# Reading a Binding Surface: Stepwise Mutation of a Minibinder Against a DUF3795 Protein

The surface covered here is strongly basic. Arginines and lysines from the target's loops and helices crowd around a smaller patch of nonpolar and aromatic side chains. The target is a DUF3795 domain-containing protein, and the binder is a 90-residue helical minibinder. Every structure and every binding outcome below was computed, not measured.

Target sequence: MNTREYSLIAPCGMNCALCMAFLRDRNKCPGCRGPDDNKSITKVNCKIKKCEIFKTGDAEFCFECEDFPCNRLVHLDKRYKKKYHMSMITNLKSIKSNGLENFLVDEKEKWTCSECGGTICVHKGYCYSCRRVYFEIK

Starting binder sequence: MSKVAKQIVKLIKGLSKEDREDFIDFLEDGIIHIDKDMLEEFKDALDKKLSSYGINLSKKQLNAILKEFEAMPIDSIIEELEDEVEKLQQ

Computed backbone of the complex, before any changes:
């Protein structure tokens, strides 16, 4: 099995390391690819993660689907671009073109707080450690 | 504060600090993943979550909350709730 069990990059292109549910201490999400035991029902029932192409373990990302980018992913992506200044589809294209390792290097550069070295939370628009604001969230 | 945010504060005001914070986490989890196809599932999840605290909403109340989440910046509603919850926990 070639599935990366510990990868924090979801099949949909979300970087779970930047997610408020991963960064918070209470009810901490283990990442989209992690165990379901501590996830809310909306995360357990994520229709993208439950797509048929992921059930055999052969596919890891939505760009491996012949329908990529599907309407569900496009709809989610539009919301994140508008509200959170992040694009799942852009992430997926970067992973496909440049590989996961290079993508992760780029993500660290983009989402590490220049003030304290903490993580910028995509949903809050600020560094989760020092609270310096980087993006306005609508 | 929005009308729905005021209603939610009234509903959770009697909960423990831990349960109010748990409810905010539930709302955050919903907005991370929610899309149009999941609105009925989210309504059901919200009803069940509040019931776990002993809070039972009418269908009208549930539908009103869902409309607010569709119509306006959900993050702003959660920020209002977080601010009010922090005041309650002083």
């Amino acid at each position: 099995m070639n599935t990366r069990e510990y990868s924090l990059i979801a099949p949909c292109g979300m970087n779970c390391a930047l997610c408020m549910a991963f960064l918070r201490d209470r009810n901490k999400c283990p990442g989209c690819r992690g165990p379901d035991d501590n996830k809310s029902i909306t995360k357990v029932n994520c229709k993208i993660k439950k797509c048929e192409i992921f059930k055999t373990g052969d596919a890891e990302f939505c760009f491996e689907c012949e329908d990529f980018p599907c309407n569900r992913l496009v709809h989610l992506d539009k919301r994140y671009k508008k509200k959170y200044h992040m694009s799942m589809i852009t992430n997926l294209k970067s992973i496909k073109s440049n590989g996961l390792e290079n993508f992760l290097v780029d993500e660290k550069e983009k989402w590490t707080c220049s003030e304290c070295g903490g993580t910028i939370c995509v949903h809050k628009g600020y560094c989760y450690s020092c609270r310096r604001v980087y993006f306005e969230i609508k | 504060m929005s009308k729905v945010a005021k209603q939610i504060v009234k509903l959770i005001k009697g909960l423990s600090k831990e349960d109010r914070e748990d409810f905010i986490d539930f709302l955050e989890d919903g907005i991370i993943h929610i899309d149009k196809d999941m609105l009925e599932e989210f309504k059901d999840a919200l009803d069940k979550k509040l019931s776990s605290y002993g809070i039972n909403l009418s269908k009208k109340q549930l539908n009103a909350i869902l409309k607010e989440f569709e119509a306006m910046p959900i993050d702003s509603i959660i920020e209002e709730l977080e601010d009010e919850v922090e005041k309650l926990q002083q």

Most of the starting contacts came from the binder's second helix. Its acidic residues Glu21, Asp25, Glu28 and Asp29 faced the target's Arg24, Arg26 and Lys124, while Ile31 and Ile32 lay against the target's Met20. The loop after that helix approached the target's Arg72 and Lys47, and helix 5 added acidic contacts to Lys83 and Lys124. Each step below mutated the baseline, meaning the best-ranked design so far, and a mutant replaced it only if it ranked better.

## Step 1: H33V

H33V was evaluated for its effect on binding to the target, and the predicted call was favorable. The mutant became the new baseline. Position 33 sits near the end of helix 2, where His33 had hydrogen-bonded to the target's Lys43 and packed against it. Val33 packed on the target's Thr42 instead. Nearby, the binder's Ile32 gained contact with Lys43, and the backbone of Ile34 hydrogen-bonded to Arg79, though Asp75 lost its salt bridge with Lys83. A likely reason for the gain is that a compact, nonpolar side chain suited this spot better than a polar ring.

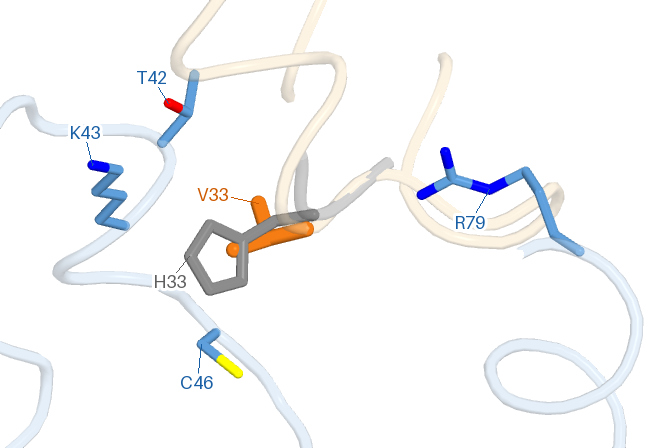
Close-up of H33V, with the old side chain in gray, the new one in orange and the target's Thr42, Lys43, Cys46 and Arg79 in blue. Each close-up shows one of several predicted models, with close polar atoms joined by dashes; the description keeps to bonds found in a majority of the models.

## Step 2: D35T + E79A

Binding was evaluated for D35T + E79A, which helped in the model, so both mutations were carried forward. Asp35, in the loop after helix 2, had only grazed the target's Arg72 and His75 in the baseline; Thr35 packed on the target's Leu76. In helix 5, Glu79 had formed a salt bridge with Lys83, and Ala79 made no lasting contact. Threonine's methyl group may have suited Leu76 better than a charged side chain did. Because the two changes came together, their separate contributions were unknown at this point.

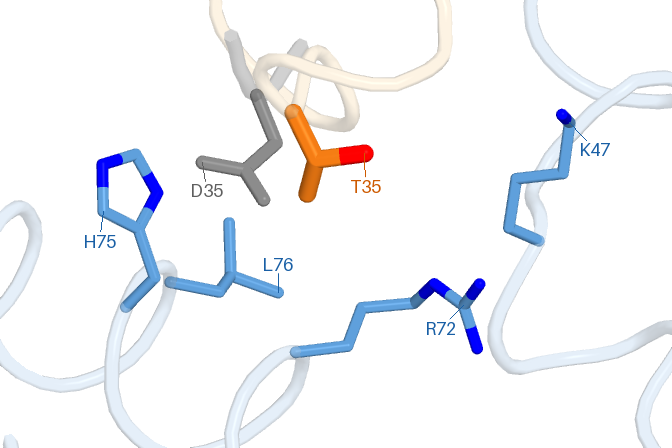
Close-up of D35T beside the target's Lys47, Arg72, His75 and Leu76.

## Step 3: I32M + V33D

I32M + V33D made predicted binding much weaker, and the baseline stayed as it was. Both positions lie late in helix 2. Ile32 had packed on the target's Cys19, Met20, Ala21, Lys43 and His123; Met32 kept all of these but Ala21. Asp33 replaced valine's packing on Thr42 and Lys43 with a salt bridge to Lys43 and contacts to Leu76 and Tyr80. The backbones of Glu21 and Asp25 lost hydrogen bonds to Arg26 and Arg24. One plausible cost was placing a charge where a nonpolar side chain had been, but the pair cannot show which mutation mattered more.

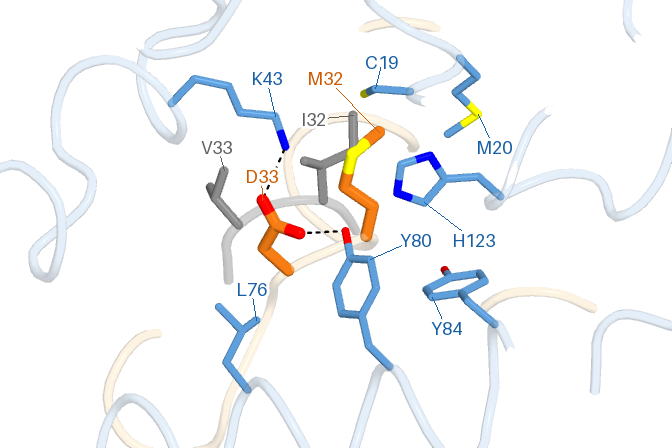
Close-up of I32M + V33D with the target's Cys19, Met20, Lys43, Leu76, Tyr80, Tyr84 and His123.

## Step 4: D37K + E82A

D37K + E82A was evaluated for its effect on binding to the target, and the predicted call was strongly unfavorable. The baseline was kept. Asp37, in the loop after helix 2, had formed a salt bridge with the target's Arg72, and Glu82, in helix 5, had formed one with Lys124. The model could not place this mutant reliably, so its new contacts are unknown. Still, lysine would bring positive charge toward an arginine, and alanine has no charge to offer a lysine. Either loss, or both, could have contributed.

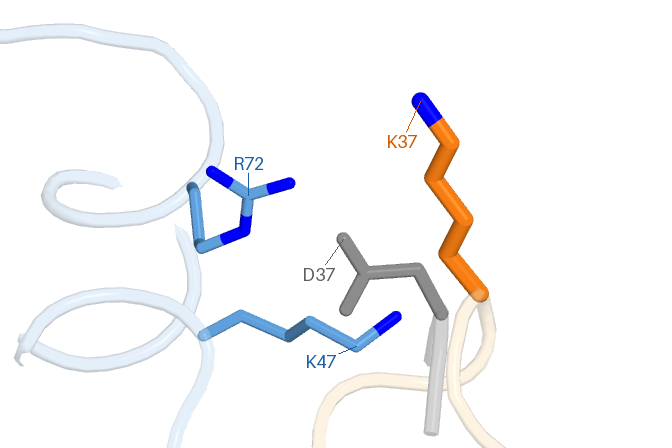
Close-up of D37K, laid onto the earlier design's pose, near the target's Lys47 and Arg72.

## Step 5: D25S + G30K

Binding was evaluated for D25S + G30K, which hurt it badly by prediction; neither mutation was kept. Asp25, in the middle of helix 2, had bridged the target's Arg24 and Arg26 and hydrogen-bonded to Asn27. Ser25 kept the bond to Asn27 and the backbone bond to Arg24, but lost both salt bridges. Farther along the helix, Gly30 had barely met the target, whereas Lys30 hydrogen-bonded to Thr42 and packed on it. The lost negative charge is a reasonable suspect, though the added lysine may also have done harm on so basic a surface.

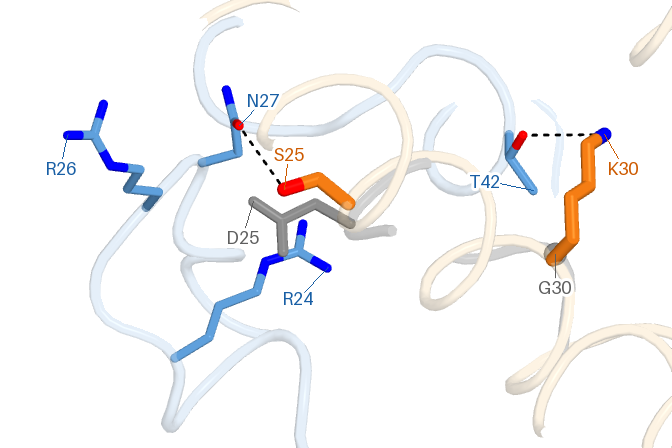
Close-up of D25S + G30K with the target's Arg24, Arg26, Asn27 and Thr42.

## Step 6: D25H + E28V

D25H + E28V made binding far weaker in the prediction, and the baseline was unchanged. Both residues sit in helix 2. His25 still packed on the target's Arg24 and Arg26 and hydrogen-bonded to Asn27, but it had none of aspartate's salt bridges. Val28 kept glutamate's packing on Met20 while losing the salt bridges to Arg24 and Lys124. The binder also shifted on the target, and Asp22 and Asp29 each lost a hydrogen bond. Removing two acids from a basic site probably weakened the charge match, with the share owed to each left open.

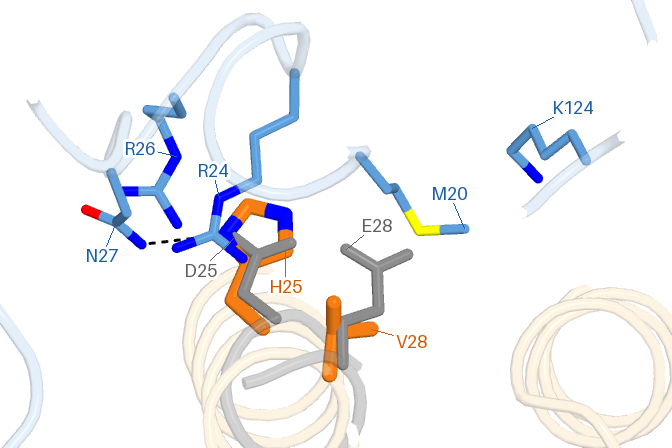
Close-up of D25H + E28V with the target's Met20, Arg24, Arg26, Asn27 and Lys124.

## Step 7: E21K + D29E

E21K + D29E was evaluated for its effect on binding to the target, and the predicted call was unfavorable by a wide margin. The baseline stood. At the start of helix 2, Glu21 had formed a salt bridge with the target's Arg26; Lys21 only packed on it. Farther along, Asp29 had bridged Arg24 and Lys43 and hydrogen-bonded to Ser40. Glu29 kept the bridge to Arg24 and the packing on Lys43, but not the rest. The pose shifted, and Asp25 lost its contacts with Asn27. Putting lysine against arginine likely hurt, but D29E may have contributed too.

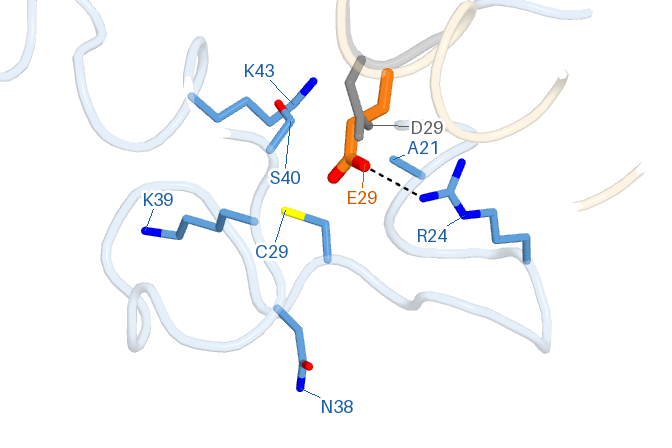
Close-up of D29E with the target's Ala21, Arg24, Cys29, Asn38, Lys39, Ser40 and Lys43.

## Step 8: V33D

Binding was evaluated for V33D, which was predicted to hurt it severely, so Val33 remained in the baseline. This was the helix 2 mutation from Step 3, now without I32M. Val33 had packed on the target's Thr42 and Lys43. Asp33 kept that packing and added a salt bridge to Lys43, along with hydrogen bonds to Thr42 and to the backbone of Lys43. Elsewhere, the backbone bond from Asp25 to Arg24 disappeared, and Met38 lost contact with Asn45 and Cys46. The new polar contacts may not have repaid the cost of burying a charge here, and this result shows that V33D was harmful by itself in the model.

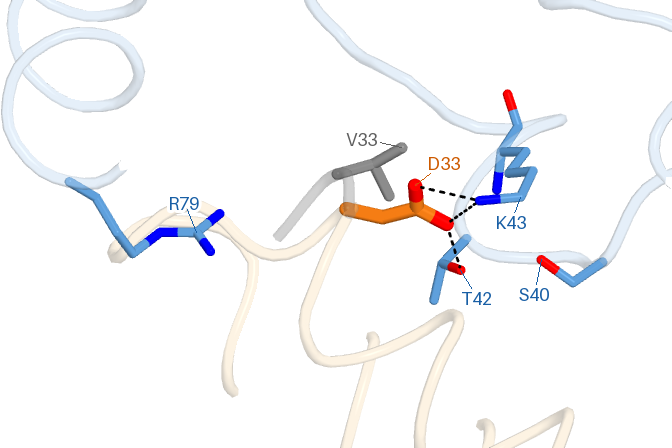
Close-up of V33D with the target's Ser40, Thr42, Lys43 and Arg79.

## Step 9: T35D

T35D made predicted binding weaker, and Thr35 stayed. This mutation restored the starting residue in the loop after helix 2 while leaving Ala79 in place. Thr35 had packed on the target's Leu76; Asp35 merely skirted Arg72 and His75. Val33 also lost its packing on Lys43, and Met38 its contact with Asn45. Aspartate has no nonpolar group to set against leucine, which may explain the drop. The result supports D35T as a useful part of Step 2, while the value of E79A remains unresolved.

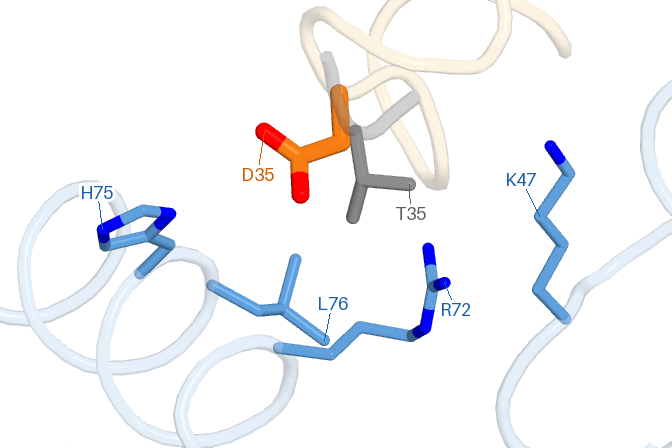
Close-up of T35D with the target's Lys47, Arg72, His75 and Leu76.

## Step 10: E21Y

E21Y was evaluated for its effect on binding to the target, and the predicted call was unfavorable. The baseline kept Glu21. At the start of helix 2, Glu21 had packed on the target's Arg26, formed a salt bridge with it and hydrogen-bonded to it through its backbone. Tyr21 retained only the packing. An aromatic ring can rest against arginine, but it lacks the negative charge glutamate supplied, and that is the likeliest reason for the loss.

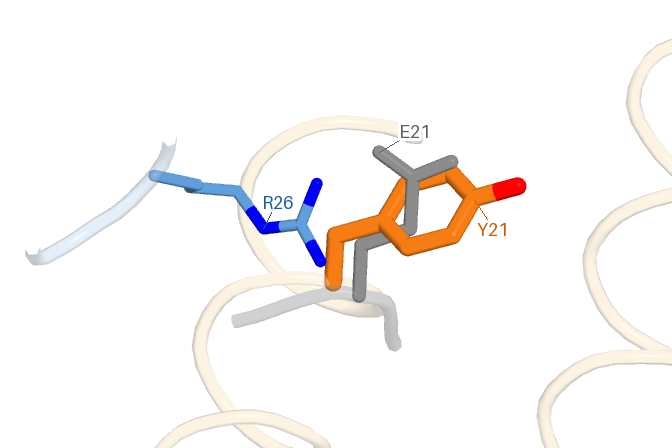
Close-up of E21Y with the target's Arg26.

## Step 11: I32L

Binding was evaluated for I32L, which hurt it greatly in the prediction; the baseline retained Ile32. Leu32, late in helix 2, still packed on the target's Cys19, Met20, Lys43 and His123, and its backbone still bonded to Tyr80. Only the contact with Ala21 was lost at this position. Elsewhere, Glu21 and Asp25 lost backbone hydrogen bonds, and Thr35 lost its packing on Leu76. Leucine is as nonpolar as isoleucine but differently branched, so shape may matter here. The local contacts alone do not account for so large a drop.

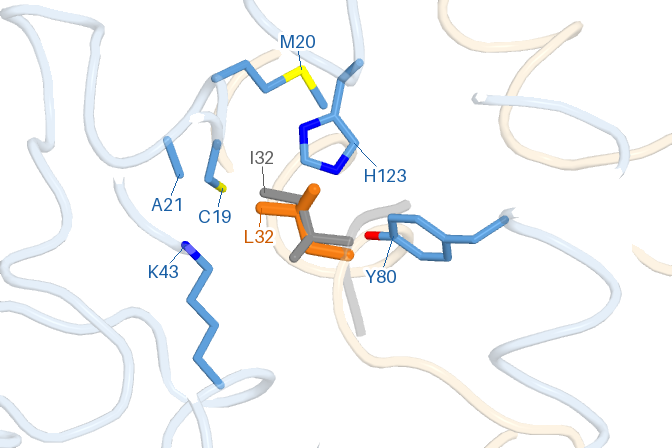
Close-up of I32L with the target's Cys19, Met20, Ala21, Lys43, Tyr80 and His123.

## Step 12: D29E

D29E made binding much weaker by prediction, leaving Asp29 in the baseline. In helix 2, Asp29 had formed salt bridges with the target's Arg24 and Lys43, hydrogen-bonded to Ser40 and packed on Thr42 and Lys43. No trustworthy placement emerged for the mutant, so its contacts cannot be compared. Glutamate carries the same charge on a longer side chain, which suggests that length, not charge, was the problem. Tested without E21K this time, the mutation was still predicted to be damaging.

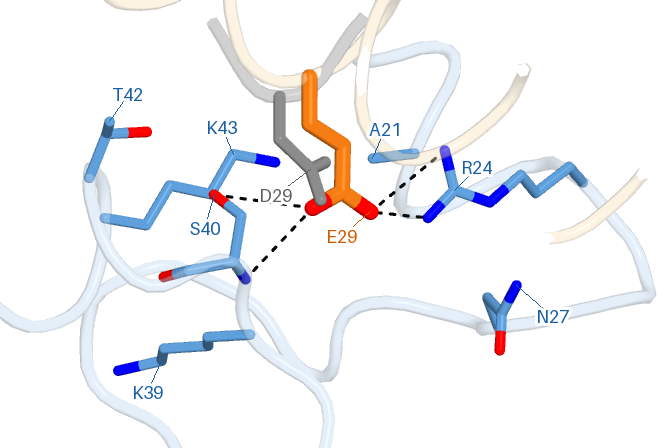
Close-up of D29E with the target's Ala21, Arg24, Asn27, Lys39, Ser40, Thr42 and Lys43.

## Step 13: D22Q

D22Q was evaluated for its effect on binding to the target, and the predicted call was unfavorable. It was not carried forward. Asp22, near the start of helix 2, had hydrogen-bonded to the target's Asn27, and Gln22 did the same. Val33 gained contact with Cys46, while Met38 lost contact with Asn45. Since the local hydrogen bond survived, the missing negative charge is a possible cause on this basic surface, but the contacts do not settle it.

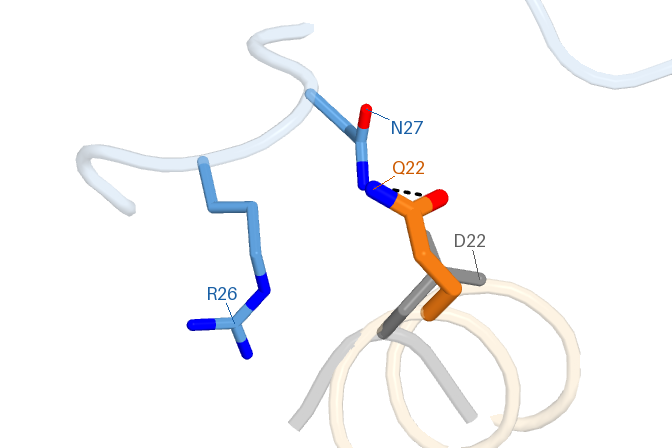
Close-up of D22Q with the target's Arg26 and Asn27.

## Step 14: D25M

Binding was evaluated for D25M, which was predicted to hurt it heavily, so the baseline kept Asp25. That helix 2 residue had formed salt bridges with the target's Arg24 and Arg26 and a hydrogen bond to Asn27. The mutant had no dependable modelled pose, leaving its actual contacts unknown. Methionine is uncharged and cannot form those salt bridges, which offers a simple explanation for the loss.

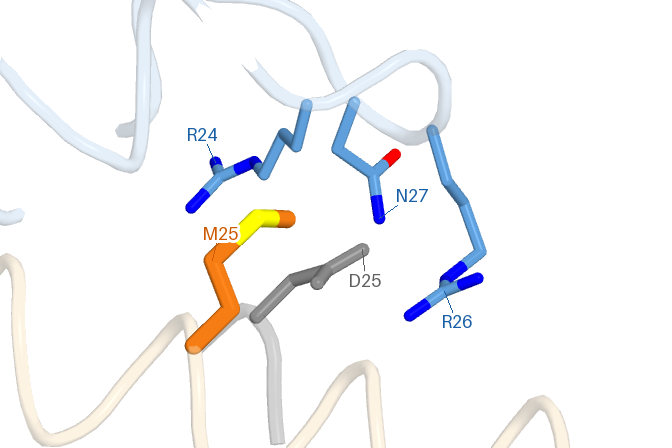
Close-up of D25M, laid onto the earlier design's pose, with the target's Arg24, Arg26 and Asn27.

## Step 15: F42M

F42M made predicted binding weaker, and the baseline was retained. Position 42 lies in helix 3, at the edge of the interface. Both Phe42 and Met42 came only marginally near the target's Thr42. Asp25 lost its backbone bond to Arg24, and Met38 lost contact with Asn45, while Val33 gained contact with Cys46. Nothing at the mutated position explains the result.

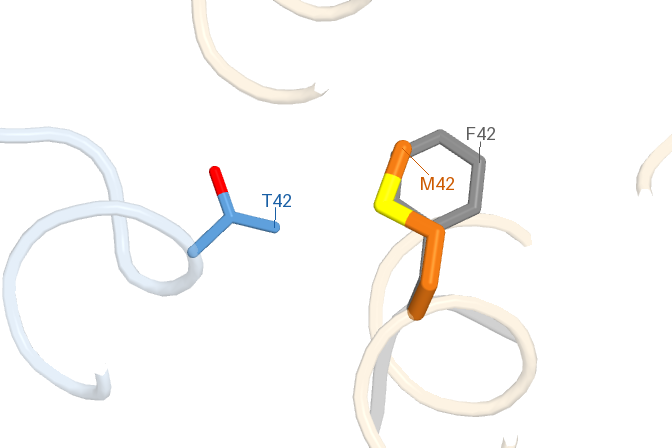
Close-up of F42M with the target's Thr42.

## Step 16: G30R

G30R was evaluated for its effect on binding to the target, and the predicted call was strongly unfavorable. Gly30 remained in the baseline. In helix 2, Gly30 had lain close to the target's Thr42 and Arg79 with little real contact. Arg30 hydrogen-bonded to Thr42 and packed on it, yet Asp29 lost its bond to Ser40 and Val33 its packing on Lys43. A large, positively charged side chain was probably a poor match for a crowded, basic surface.

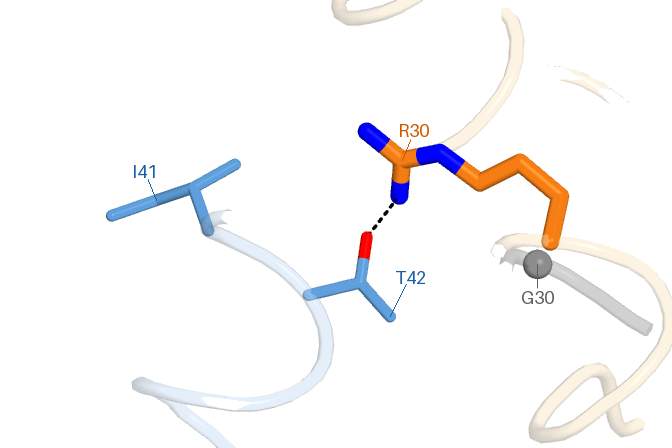
Close-up of G30R with the target's Ile41 and Thr42.

## Step 17: E28M + A45E

Binding was evaluated for E28M + A45E, which hurt it in the model, and the baseline was again kept. In helix 2, Glu28 had packed on the target's Met20 and formed salt bridges with Arg24 and Lys124; Met28 preserved only the packing. In helix 3, Ala45 had lightly approached Ile41 and Thr42, and Glu45 packed on Ile41. Glu21 also lost its salt bridge with Arg26. Losing the charge at position 28 may have mattered, but the pairing prevents a firm assignment.

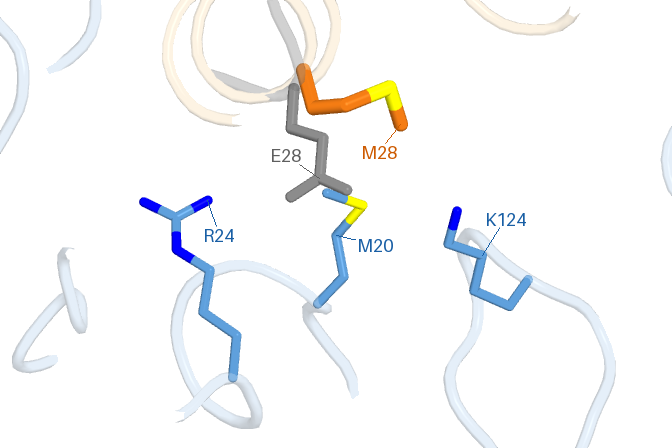
Close-up of E28M with the target's Met20, Arg24 and Lys124.

## The Best Design and Its Lessons

The best-ranked design was the baseline from Step 2, carrying H33V, D35T and E79A. It was predicted to bind far better than the starting design.

Final binder sequence: MSKVAKQIVKLIKGLSKEDREDFIDFLEDGIIVITKDMLEEFKDALDKKLSSYGINLSKKQLNAILKEFEAMPIDSIIAELEDEVEKLQQ

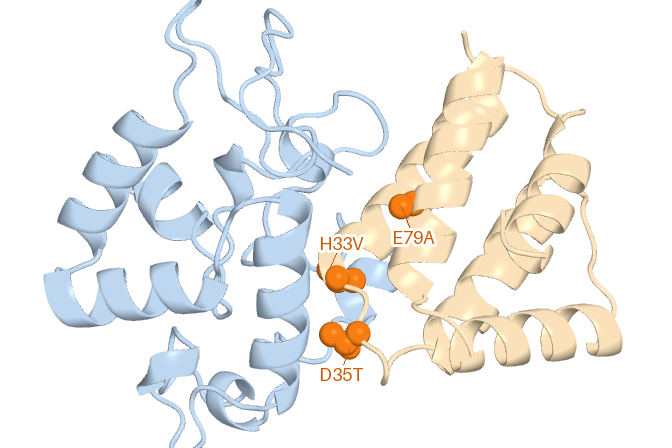
The whole final complex, with the target in pale blue, the binder in pale orange and the side chains that differ from the start shown as orange spheres.

The predictions favor a binder whose second helix presents acids to the target's basic surface. Asp25 is central: serine, histidine and methionine all ranked far worse there, although only methionine was tested alone. Glu21 is favored opposite Arg26, and Asp22 is favored over glutamine. At position 29 the acid should be aspartate, since the longer glutamate failed even by itself. Glu28 also appears useful, but both of its replacements came with other mutations. The same caution applies to Asp37 and Glu82, which were changed together.

Negative charge is not favored everywhere. Position 33 prefers compact, nonpolar valine to histidine or aspartate, even though aspartate reached Lys43. Position 35 prefers threonine, which can pack on Leu76. Position 32 favors isoleucine; leucine alone ranked far worse, and methionine did poorly in a pair. Glycine is the safer choice at position 30, where arginine alone, and lysine alongside another change, fared badly despite gaining contacts. Phe42 is also worth keeping, for reasons the contacts do not reveal, and the benefit of Ala79 was never isolated.

For this target, then, the predictions favor well-placed acids around a snug nonpolar patch. They advise against adding positive charge, removing helix 2 acids, or judging a mutation by new contacts alone.